User: The target is a DUF7674 domain-containing protein from Chryseobacterium: MEKELILNLFNRIPDFKTKFDLDDDDPLFIVFGGLGTYIEELHNSKYKIVKYNIKSATIKNDQDILNIIFNYLSEIFNNDDQEIHNLINVSVWEVIPTLKHGYVIAKDFMSDLMYSEFLKNYPYENHKNDWDNENYYSEEELRRIFEPDSADL

The starting antibody Fv, numbered sequentially along each chain, is: VH: QVQLEQSGAEVKKPGSSVKVSCKASGPTATRYAISWVRQAPGQGLEWMGRINLSNGRTNYAQKFQGRVTFTADKSTATSYMELRSLKSEDTAVYYCARSIPRYYSPSMAVWGLGTTVTVSS VL: DIVMTQSPLSLPVIPGEPASISCRSSQSLYLPLFGNFLDWYLQKPGQSPQLLIYLGSYRFSGVPDRFSGSGSGTDFTLTISRVEAEDVGVYYCLQYLQPPSRTFGGGTKLEIK

Backbone model:
């Protein structure tokens, strides 16, 4: 099972294995840590984040890669496997509240099931005053991440 | 490669406080934690706690709860450990340590050189 | 707190021969999909500790192949297949299953006879 999950991930995201210097026999915990790091890099690329006066690297197709990552996570999350949920929470979801636009990423890219569970584990109120509060959201962003999705097109 | 630079040795009197710094150099990522570990002369390693650089949250070992405070300055990539109400048994080398980007686990892959704190009357 | 017990306390070895160090925890360190939350560290004389093995059996980058970790649950072993002079120092296991309760073993001093 663990090896199948890793190989499936490597097939969906070409270059992921090489980018994070991963092996097929690395523990799933370490491989999913790579996903967390990649989500941070993709977020920083998408929103042109500048930290410590250093511009984040531009990653071509960053939104498409985010979609691939979150679709993969949604598929394995739907198996109702508590051990998988625990792993994703610790290795991947823990990163998201630390990102300036992390809750927007979660709203935009997670399935409804994942987003609901993510908010239970990482309520905005518990994380808005962390020492990384330079990543707080505009009023428009707050409306997006906490309002129900509209059926409007 | 990440390197950790710690502040210099300190000599302190009982009842005072000490504040040790730990500055990261090289590539940075804000989601890593800095752990603090001490070693009394001739003794083993003792884990004191950690601070998560991404959100400032701290976890303290129960022995140090209430006496130690970890802080961080993200703009300088520097973490601080302050130990208050010092006793002679707090004489030790104090290490900071953190993980590297490939390992999201709390394993302490990179260590500072240590800061000697001597508490004597 | 999880108690970590190392043995032996001191291990004199002849260069070129194998060495084994035992670490036992008071409760299981295994979680499915994560592995065993146990690290091995070496502190050479006058130096900071360095990571050797993580998650019970995974060798950290740059660590020589002669170092291996084995065991699961509560019983763990660090093995050095052929001891070299630079391997002298104190070896520590660390459990990190339950923050903030991380616990080092008492240490094993490896010495050349």
């Amino acid at each position: 099972m663990e090896k199948e999950l890793i190989l499936n991930l490597f097939n969906r995201i070409p270059d992921f294995k090489t980018k994070f210097d991963l092996d097929d026999d690395d523990p799933l915990f370490i491989v999913f840590g790579g996903l967390g790091t990649y989500i941070e890099e993709l977020h920083n690329s998408k929103y042109k984040i500048v930290k410590y006066n250093i511009k984040s690297a531009t990653i071509k197709n960053d939104q498409d890669i985010l979609n691939i990552i979150f679709n993969y996570l949604s598929e394995i999350f739907n198996n109702d496997d508590q051990e998988i949920h625990n792993l994703i929470n610790v290795s991947v979801w823990e990163v998201i509240p630390t990102l300036k636009h992390g809750y927007v990423i979660a709203k935009d890219f997670m399935s409804d099931l994942m987003y609901s569970e993510f908010l239970k584990n990482y309520p905005y109120e518990n994380h808005k005053n962390d020492w990384d509060n330079e990543n707080y959201y505009s009023e428009e962003e707050l409306r997006r991440i906490f309002e129900p999705d509209s059926a409007d097109l | 490669q990440v390197q950790l630079e710690q502040s210099g040795a300190e000599v302190k009197k009982p009842g005072s406080s000490v504040k040790v710094s730990c500055k990261a150099s090289g590539p940075t990522a804000t989601r890593y934690a800095i752990s603090w570990v001490r070693q009394a002369p001739g003794q083993g390693l003792e884990w004191m706690g950690r601070i998560n650089l991404s959100n400032g949250r701290t976890n303290y070992a129960q022995k140090f709860q209430g006496r130690v405070t970890f802080t961080a300055d993200k703009s300088t990539a520097t973490s601080y450990m302050e130990l208050r109400s010092l006793k002679s048994e707090d004489t030790a080398v104090y290490y900071c340590a953190r993980s590297i980007p490939r390992y999201y686990s709390p394993s302490m892959a990179v260590w500072g050189l240590g800061t000697t704190v001597t508490v004597s009357s | 707190d999880i108690v970590m017990t190392q043995s032996p306390l001191s291990l004199p070895v002849i260069p070129g021969e194998p060495a084994s160090i035992s670490c036992r925890s008071s409760q299981s360190l295994y979680l499915p999909l994560f592995g065993n939350f146990l690290d091995w560290y070496l502190q050479k004389p006058g130096q900071s500790p360095q990571l050797l093995i993580y998650l019970g059996s995974y060798r950290f980058s740059g660590v020589p192949d002669r170092f291996s970790g084995s065991g699961s649950g509560t019983d763990f072993t660090l093995t050095i297949s052929r001891v070299e002079a630079e391997d002298v120092g104190v070896y520590y296991c660390l459990q990190y299953l339950q923050p903030p309760s991380r616990t080092f073993g008492g240490g094993t001093k490896l010495e050349i006879k």

Advisor: All structures here are computer models, and the binding effects are predicted from them, not measured.

User: The first mutant has heavy-chain P106->I with light-chain F34->M and Y58->W. P106 has no steady contact, F34 rests on target F29, L87 and V90, and Y58 on target P27. Should these swaps be avoided?

Advisor: No, they boost predicted binding, and this mutant becomes the incumbent. M34 and W58 keep the same partners, I106 makes no steady contact, and heavy-chain S54 eases off target T98. Methionine or tryptophan may fit its hydrophobic patch better, but no single swap can be credited.

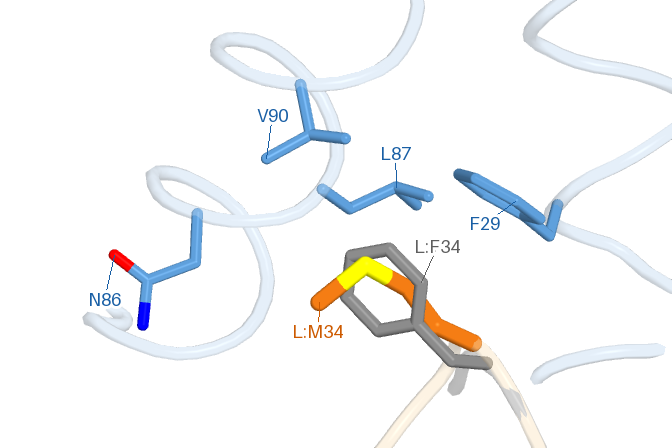
Light-chain F34->M, with the old side chain gray, the new one orange, and target F29, N86, L87 and V90 blue. Here and below, any dashes link polar atoms that lie close in one sampled model; the text counts only contacts that most of the models share.

User: Heavy-chain T30 hydrogen-bonds to target E40, S54 grazes target T98 and D132, and R57 forms a salt bridge with target D130. What's the likely effect of T30->A, S54->K and R57->Y?

Advisor: Likely a loss in binding. The antibody shifts, A30 meets target Y52, and Y57 finds no steady partner. K54 hydrogen-bonds to target T98 but sits near target K51, so charge repulsion may add to the cost of the lost polar contacts.

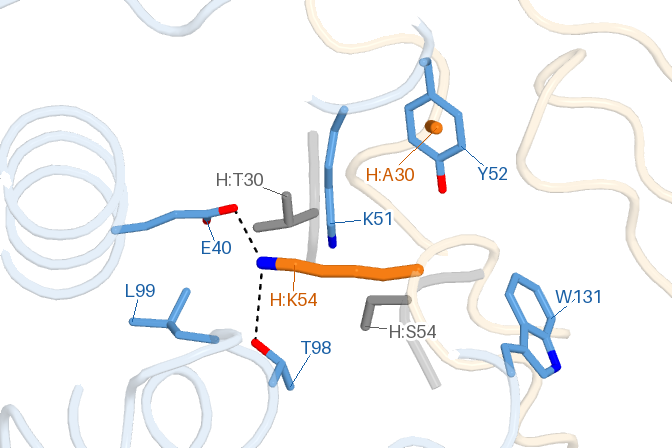
Heavy-chain S54->K and T30->A, with target E40, K51, Y52 and T98.

User: I'm thinking about heavy-chain R31->M, where the arginine lies against target V95. Worth it?

Advisor: Probably not; binding is predicted to fall. M31 leans on target E40 instead, and that acidic neighbor plausibly prefers a positive side chain to a neutral one.

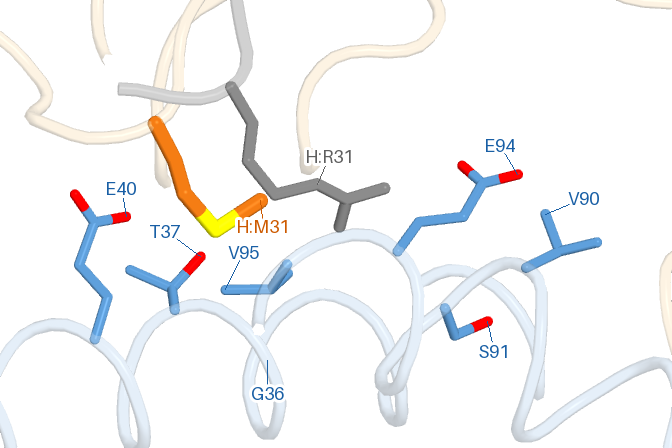
Heavy-chain R31->M, with target E40, E94 and V95.

User: Heavy-chain P101 has no steady contact, while light-chain L33 nestles among target E2, L28, E83 and I84. If P101->E and L33->W were the only differences from the incumbent, would binding remain the same?

Advisor: No, it is predicted to decrease sharply, with no reliable bound arrangement. Tryptophan may be too bulky for leucine's niche, though the added negative charge could also hurt.

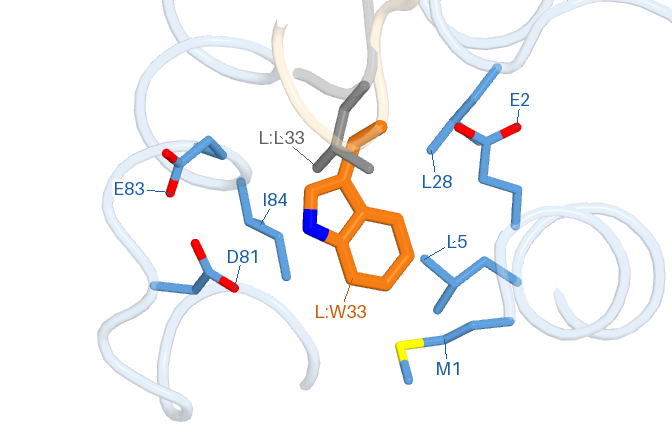
Light-chain L33->W, with target E2, L28, E83 and I84.

User: Light-chain F37 touches target F29, and light-chain L55 covers target P27, F29 and I30. Suppose someone made F37->L and L55->M. Would that be an upgrade?

Advisor: No, a large predicted downgrade, and the antibody cannot be placed with confidence. Both swaps stay hydrophobic, which suggests that shape also matters around target F29.

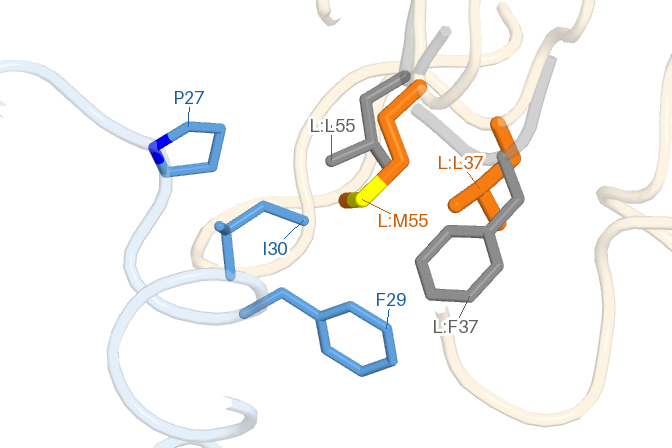
Light-chain L55->M and F37->L, with target P27, F29 and I30.

User: Heavy-chain R31 touches target V95, and heavy-chain R102 bonds to target D21's backbone and pairs with target D26. Light-chain L55 sits on target P27, F29 and I30. Should the combination of R31->H, R102->S and L55->P be avoided?

Advisor: Yes, predicted binding drops steeply, and no dependable complex emerges. Losing two positive charges near acidic residues could be responsible, as could proline's shorter reach and constrained backbone.

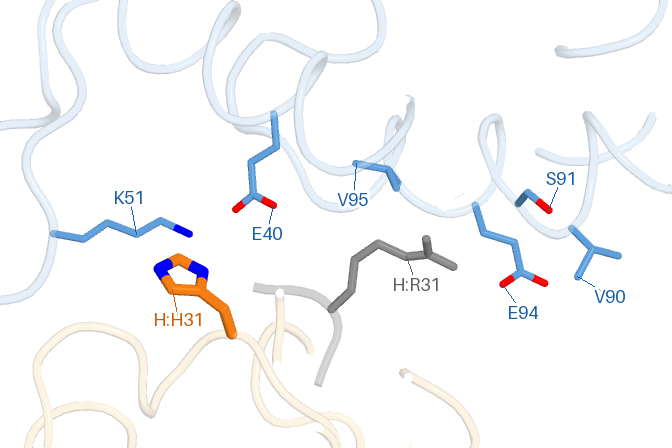
Heavy-chain R31->H laid onto the incumbent's pose, with target E40, E94 and V95.

User: What's the likely effect of heavy-chain S54->D and R57->V with light-chain F37->I? At present S54 skims target T98 and D132, R57 pairs with target D130, and F37 meets target F29.

Advisor: Likely a large loss in binding, with contacts too uncertain to describe. The heavy-chain loop becomes more negative beside target aspartates, and the light chain gives up an aromatic contact. Either might contribute.

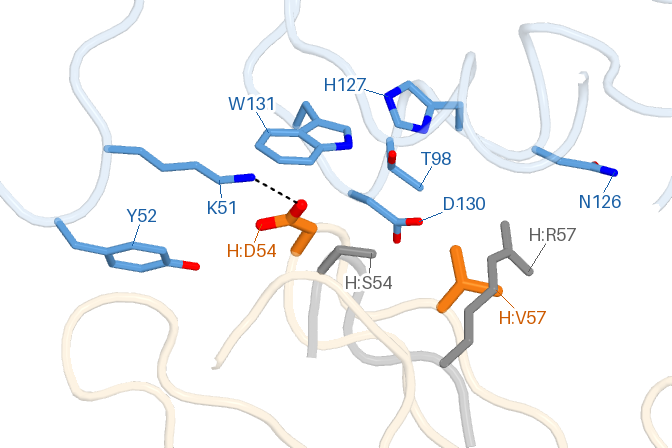
Heavy-chain S54->D and R57->V, with target T98, N126 and D130.

User: I'm thinking about heavy-chain I100->L and Y104->R. I100 has no steady partner, and Y104 only brushes target G33 and T37. Worth it?

Advisor: Probably, yes. A gain in binding is predicted, and both swaps join the incumbent. R104 lies along target F29, I30, G33 and S91, hydrogen-bonding to S91 and to the backbones of F29 and V90. Arginine's long stem and hydrogen-donating tip seem well suited here. L100 still has no steady contact, although an indirect contribution is possible.

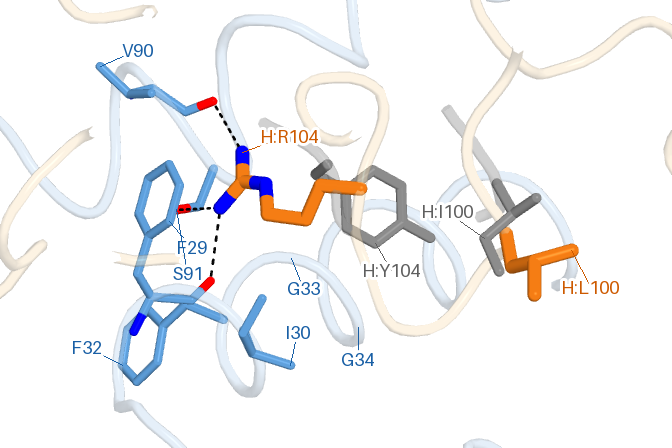
Heavy-chain Y104->R and I100->L, with target F29, I30, G33, V90 and S91.

User: Heavy-chain R104 now holds that network, heavy-chain T28 has no steady contact, and light-chain L33 touches target E2, L28, E83 and I84. With only T28->F, R104->E and L33->S changed, would binding remain the same?

Advisor: No, it is expected to decrease greatly, leaving no trustworthy pose. Glutamate cannot donate arginine's hydrogen bonds, and serine offers little of leucine's hydrophobic surface, so two anchors may be lost at once.

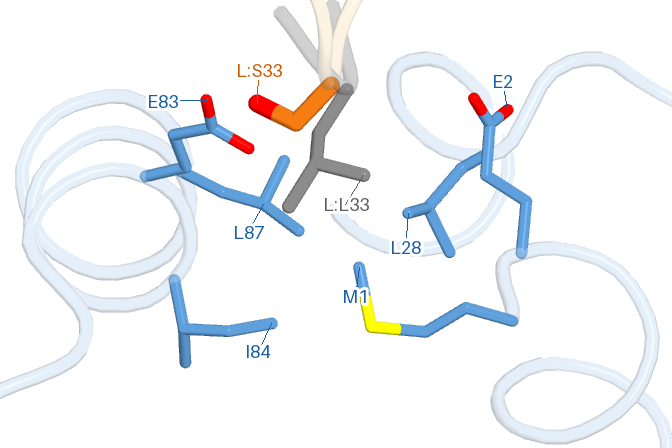
Light-chain L33->S laid onto the incumbent's pose, with target E2, L28, E83 and I84.

User: Suppose someone made heavy-chain G56->R and light-chain L55->F. G56 lacks a steady partner, while L55 lies over target P27, F29 and I30. Would that be an upgrade?

Advisor: No, a major downgrade in the predictions, with no convincing placement. The phenyl ring may crowd a spot that fits leucine, or the heavy-chain loop may need glycine's flexibility.

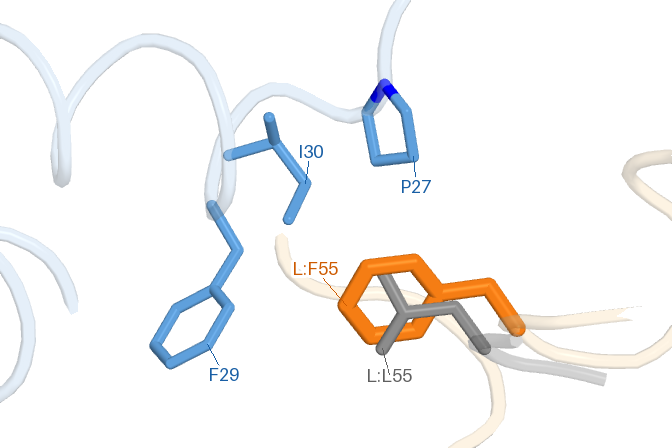
Light-chain L55->F, with target P27, F29 and I30.

User: In the heavy chain, R31 now pairs with target E40 and touches target V95, N55 rests on target D130, and R102 engages target D21 and D26. Should R31->K, N55->P and R102->S together be avoided?

Advisor: Yes, computed binding drops sharply. K31 keeps the E40 salt bridge and P55 still touches D130, but S102 has no steady partner. The antibody shifts, heavy-chain R57 and R104 lose their bonds to the backbones of target N126 and F29, and heavy-chain K74 leaves target D132. Removing R102 is a plausible cause, though it is not isolated.

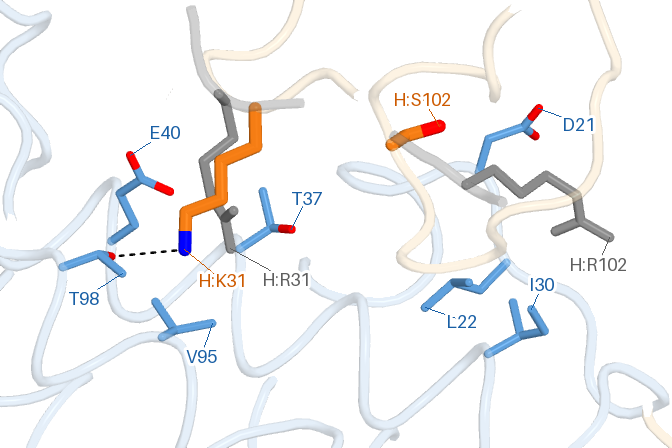
Heavy-chain R31->K and R102->S, with target D21, E40 and V95.

User: Heavy-chain R57 bonds with target N126, H127 and D130, and light-chain M34 contacts target F29, N86, L87 and V90. What's the likely effect of R57->Y with M34->I?

Advisor: Likely a loss in binding. Y57 only grazes N126, and I34 keeps just F29 and L87, perhaps because branched isoleucine lacks methionine's reach. Heavy-chain R104 also loses its hydrogen bonds to target F29 and S91, and light-chain F37 comes away from F29.

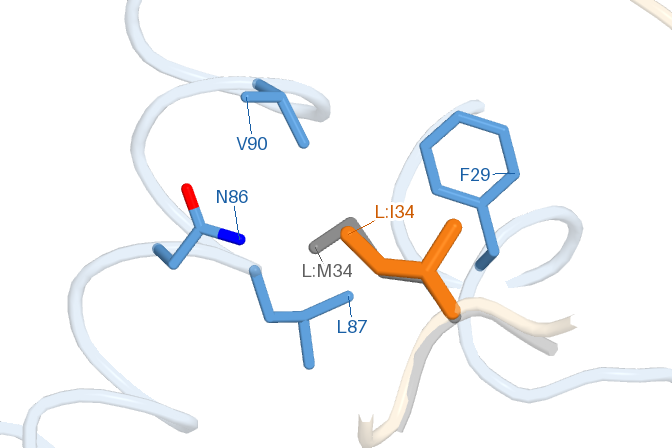
Light-chain M34->I, with target F29, N86, L87 and V90.

User: I'm thinking about light-chain L55->V alone, at the contact with target P27, F29 and I30. Worth it?

Advisor: Probably not; binding is predicted to fall steeply, and the pose becomes unreliable. Here the effect belongs to a single position. Valine is one carbon smaller and branches closer to the backbone, so it probably cannot fill the space as leucine does.

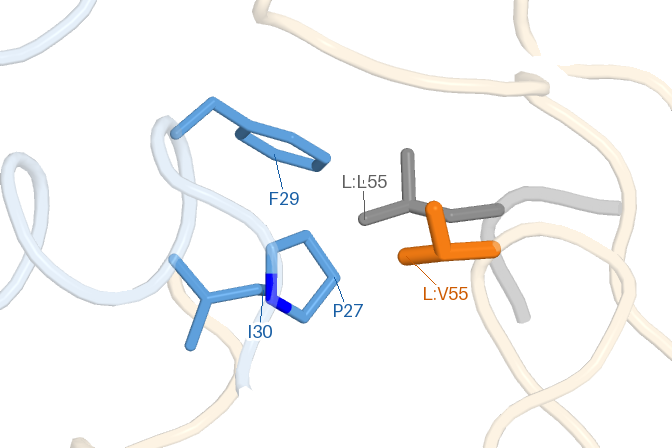
Light-chain L55->V, with target P27, F29 and I30.

User: Heavy-chain N55 touches target D130, heavy-chain R102 holds target D21 and D26, and light-chain W58 spans target D25, D26 and P27. If N55->S, R102->G and W58->Y were the only differences, would binding remain the same?

Advisor: No, modelled binding decreases greatly, with no credible complex. The starting design accommodates Y58, so suspicion leans toward R102->G, which removes a salt bridge and may loosen the loop. The other swaps could share the blame.

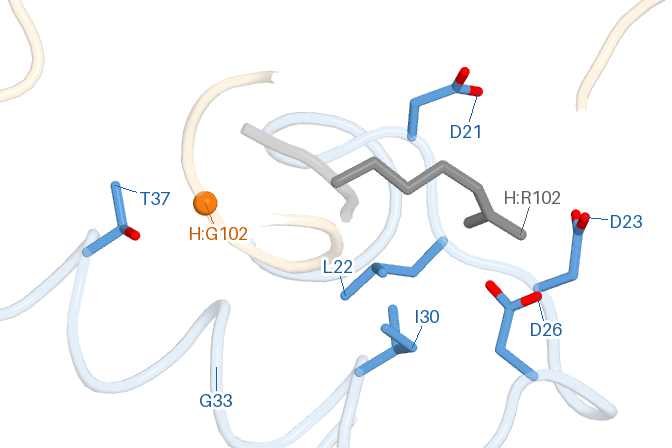
Heavy-chain R102->G laid onto the incumbent's pose, with target D21, L22 and D26.

User: Suppose someone made heavy-chain T30->D, R57->S and Y103->F. T30 skims target K51, R57 bonds with target N126, H127 and D130, and Y103 brushes target I30. Would that be an upgrade?

Advisor: No, more of a wash in the predictions, so the incumbent stays. D30 meets target Y52 and F103 settles on I30, while S57 has no steady contact. Heavy-chain R31 trades target E40 for E41, and heavy-chain R104 lets go of target F29. R57 appears dispensable here, perhaps because the new packing compensates.

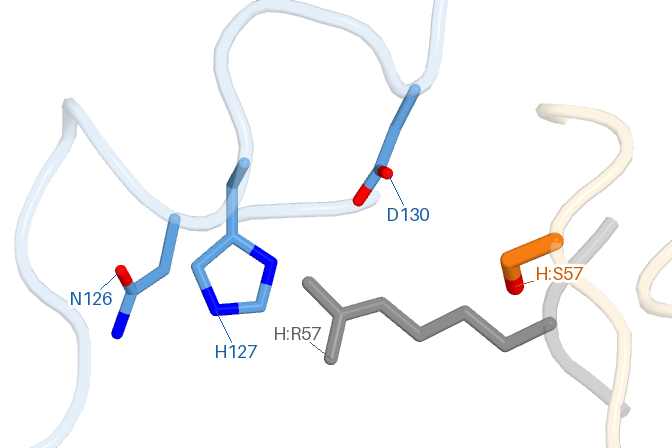
Heavy-chain R57->S, with target N126, H127 and D130.

User: Heavy-chain P101 makes no steady contact with the target. Should P101->T be avoided?

Advisor: No, it boosts predicted binding and gives a new incumbent. T101 itself only grazes target I30, but the pose changes. Heavy-chain R31 and R102 both form salt bridges with target E41, and R102 reaches target F20. Meanwhile R31 leaves target E40, and heavy-chain N55 leaves target D130. Replacing the rigid proline may let CDR-H3 settle more favorably.

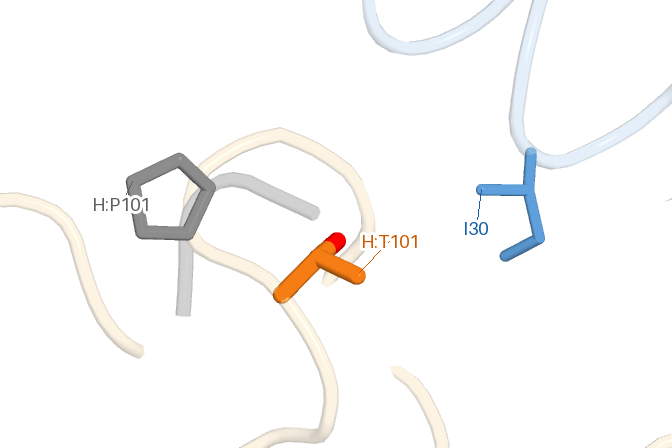
Heavy-chain P101->T, with target I30.

User: Which design comes out best overall?

Advisor: The one carrying heavy-chain I100->L, P101->T, Y104->R and P106->I with light-chain F34->M and Y58->W. Its predicted binding is far better than the starting design's, though confidence in its modelled interface is only moderate.

Its sequence is: VH: QVQLEQSGAEVKKPGSSVKVSCKASGPTATRYAISWVRQAPGQGLEWMGRINLSNGRTNYAQKFQGRVTFTADKSTATSYMELRSLKSEDTAVYYCARSLTRYRSISMAVWGLGTTVTVSS VL: DIVMTQSPLSLPVIPGEPASISCRSSQSLYLPLMGNFLDWYLQKPGQSPQLLIYLGSWRFSGVPDRFSGSGSGTDFTLTISRVEAEDVGVYYCLQYLQPPSRTFGGGTKLEIK

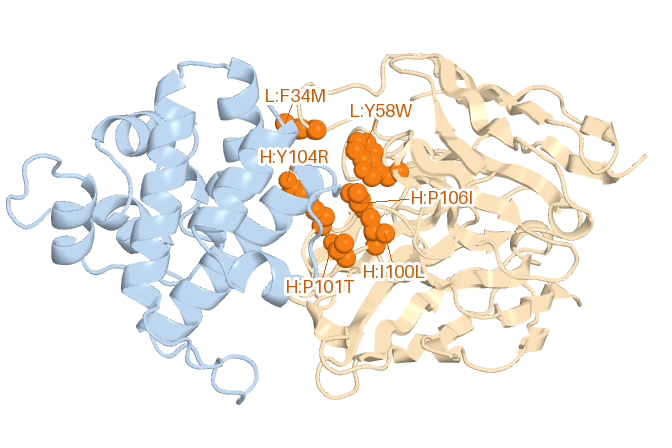
The whole final complex, with the target pale blue, the antibody pale orange, and side chains that differ from the start as orange spheres.

User: So what does this target want from a binder?

Advisor: The predictions favor closely fitted hydrophobic cover over target P27, F29 and I30. Leucine at light-chain 55 is central, supported by aromatic light-chain F37, Y54 and W58 and by heavy-chain I106. Nearby, light-chain L33 fits against target L28 and I84, and flexible light-chain M34 reaches from target F29 to V90.

On the heavy chain, they favor arginine at 104 for hydrogen bonds to the target backbone and S91, and arginines at 31 and 102 facing acidic target E41. Threonine is preferred to proline at 101, in a pose where aromatic Y103 spreads across target F20, L22 and I30.

They argue most directly against shortening light-chain L55 to valine or replacing heavy-chain R31 with methionine. Changing light-chain L33 or F37, removing heavy-chain R102, or making heavy-chain 104 acidic also looks unfavorable, although that evidence comes only from combined swaps.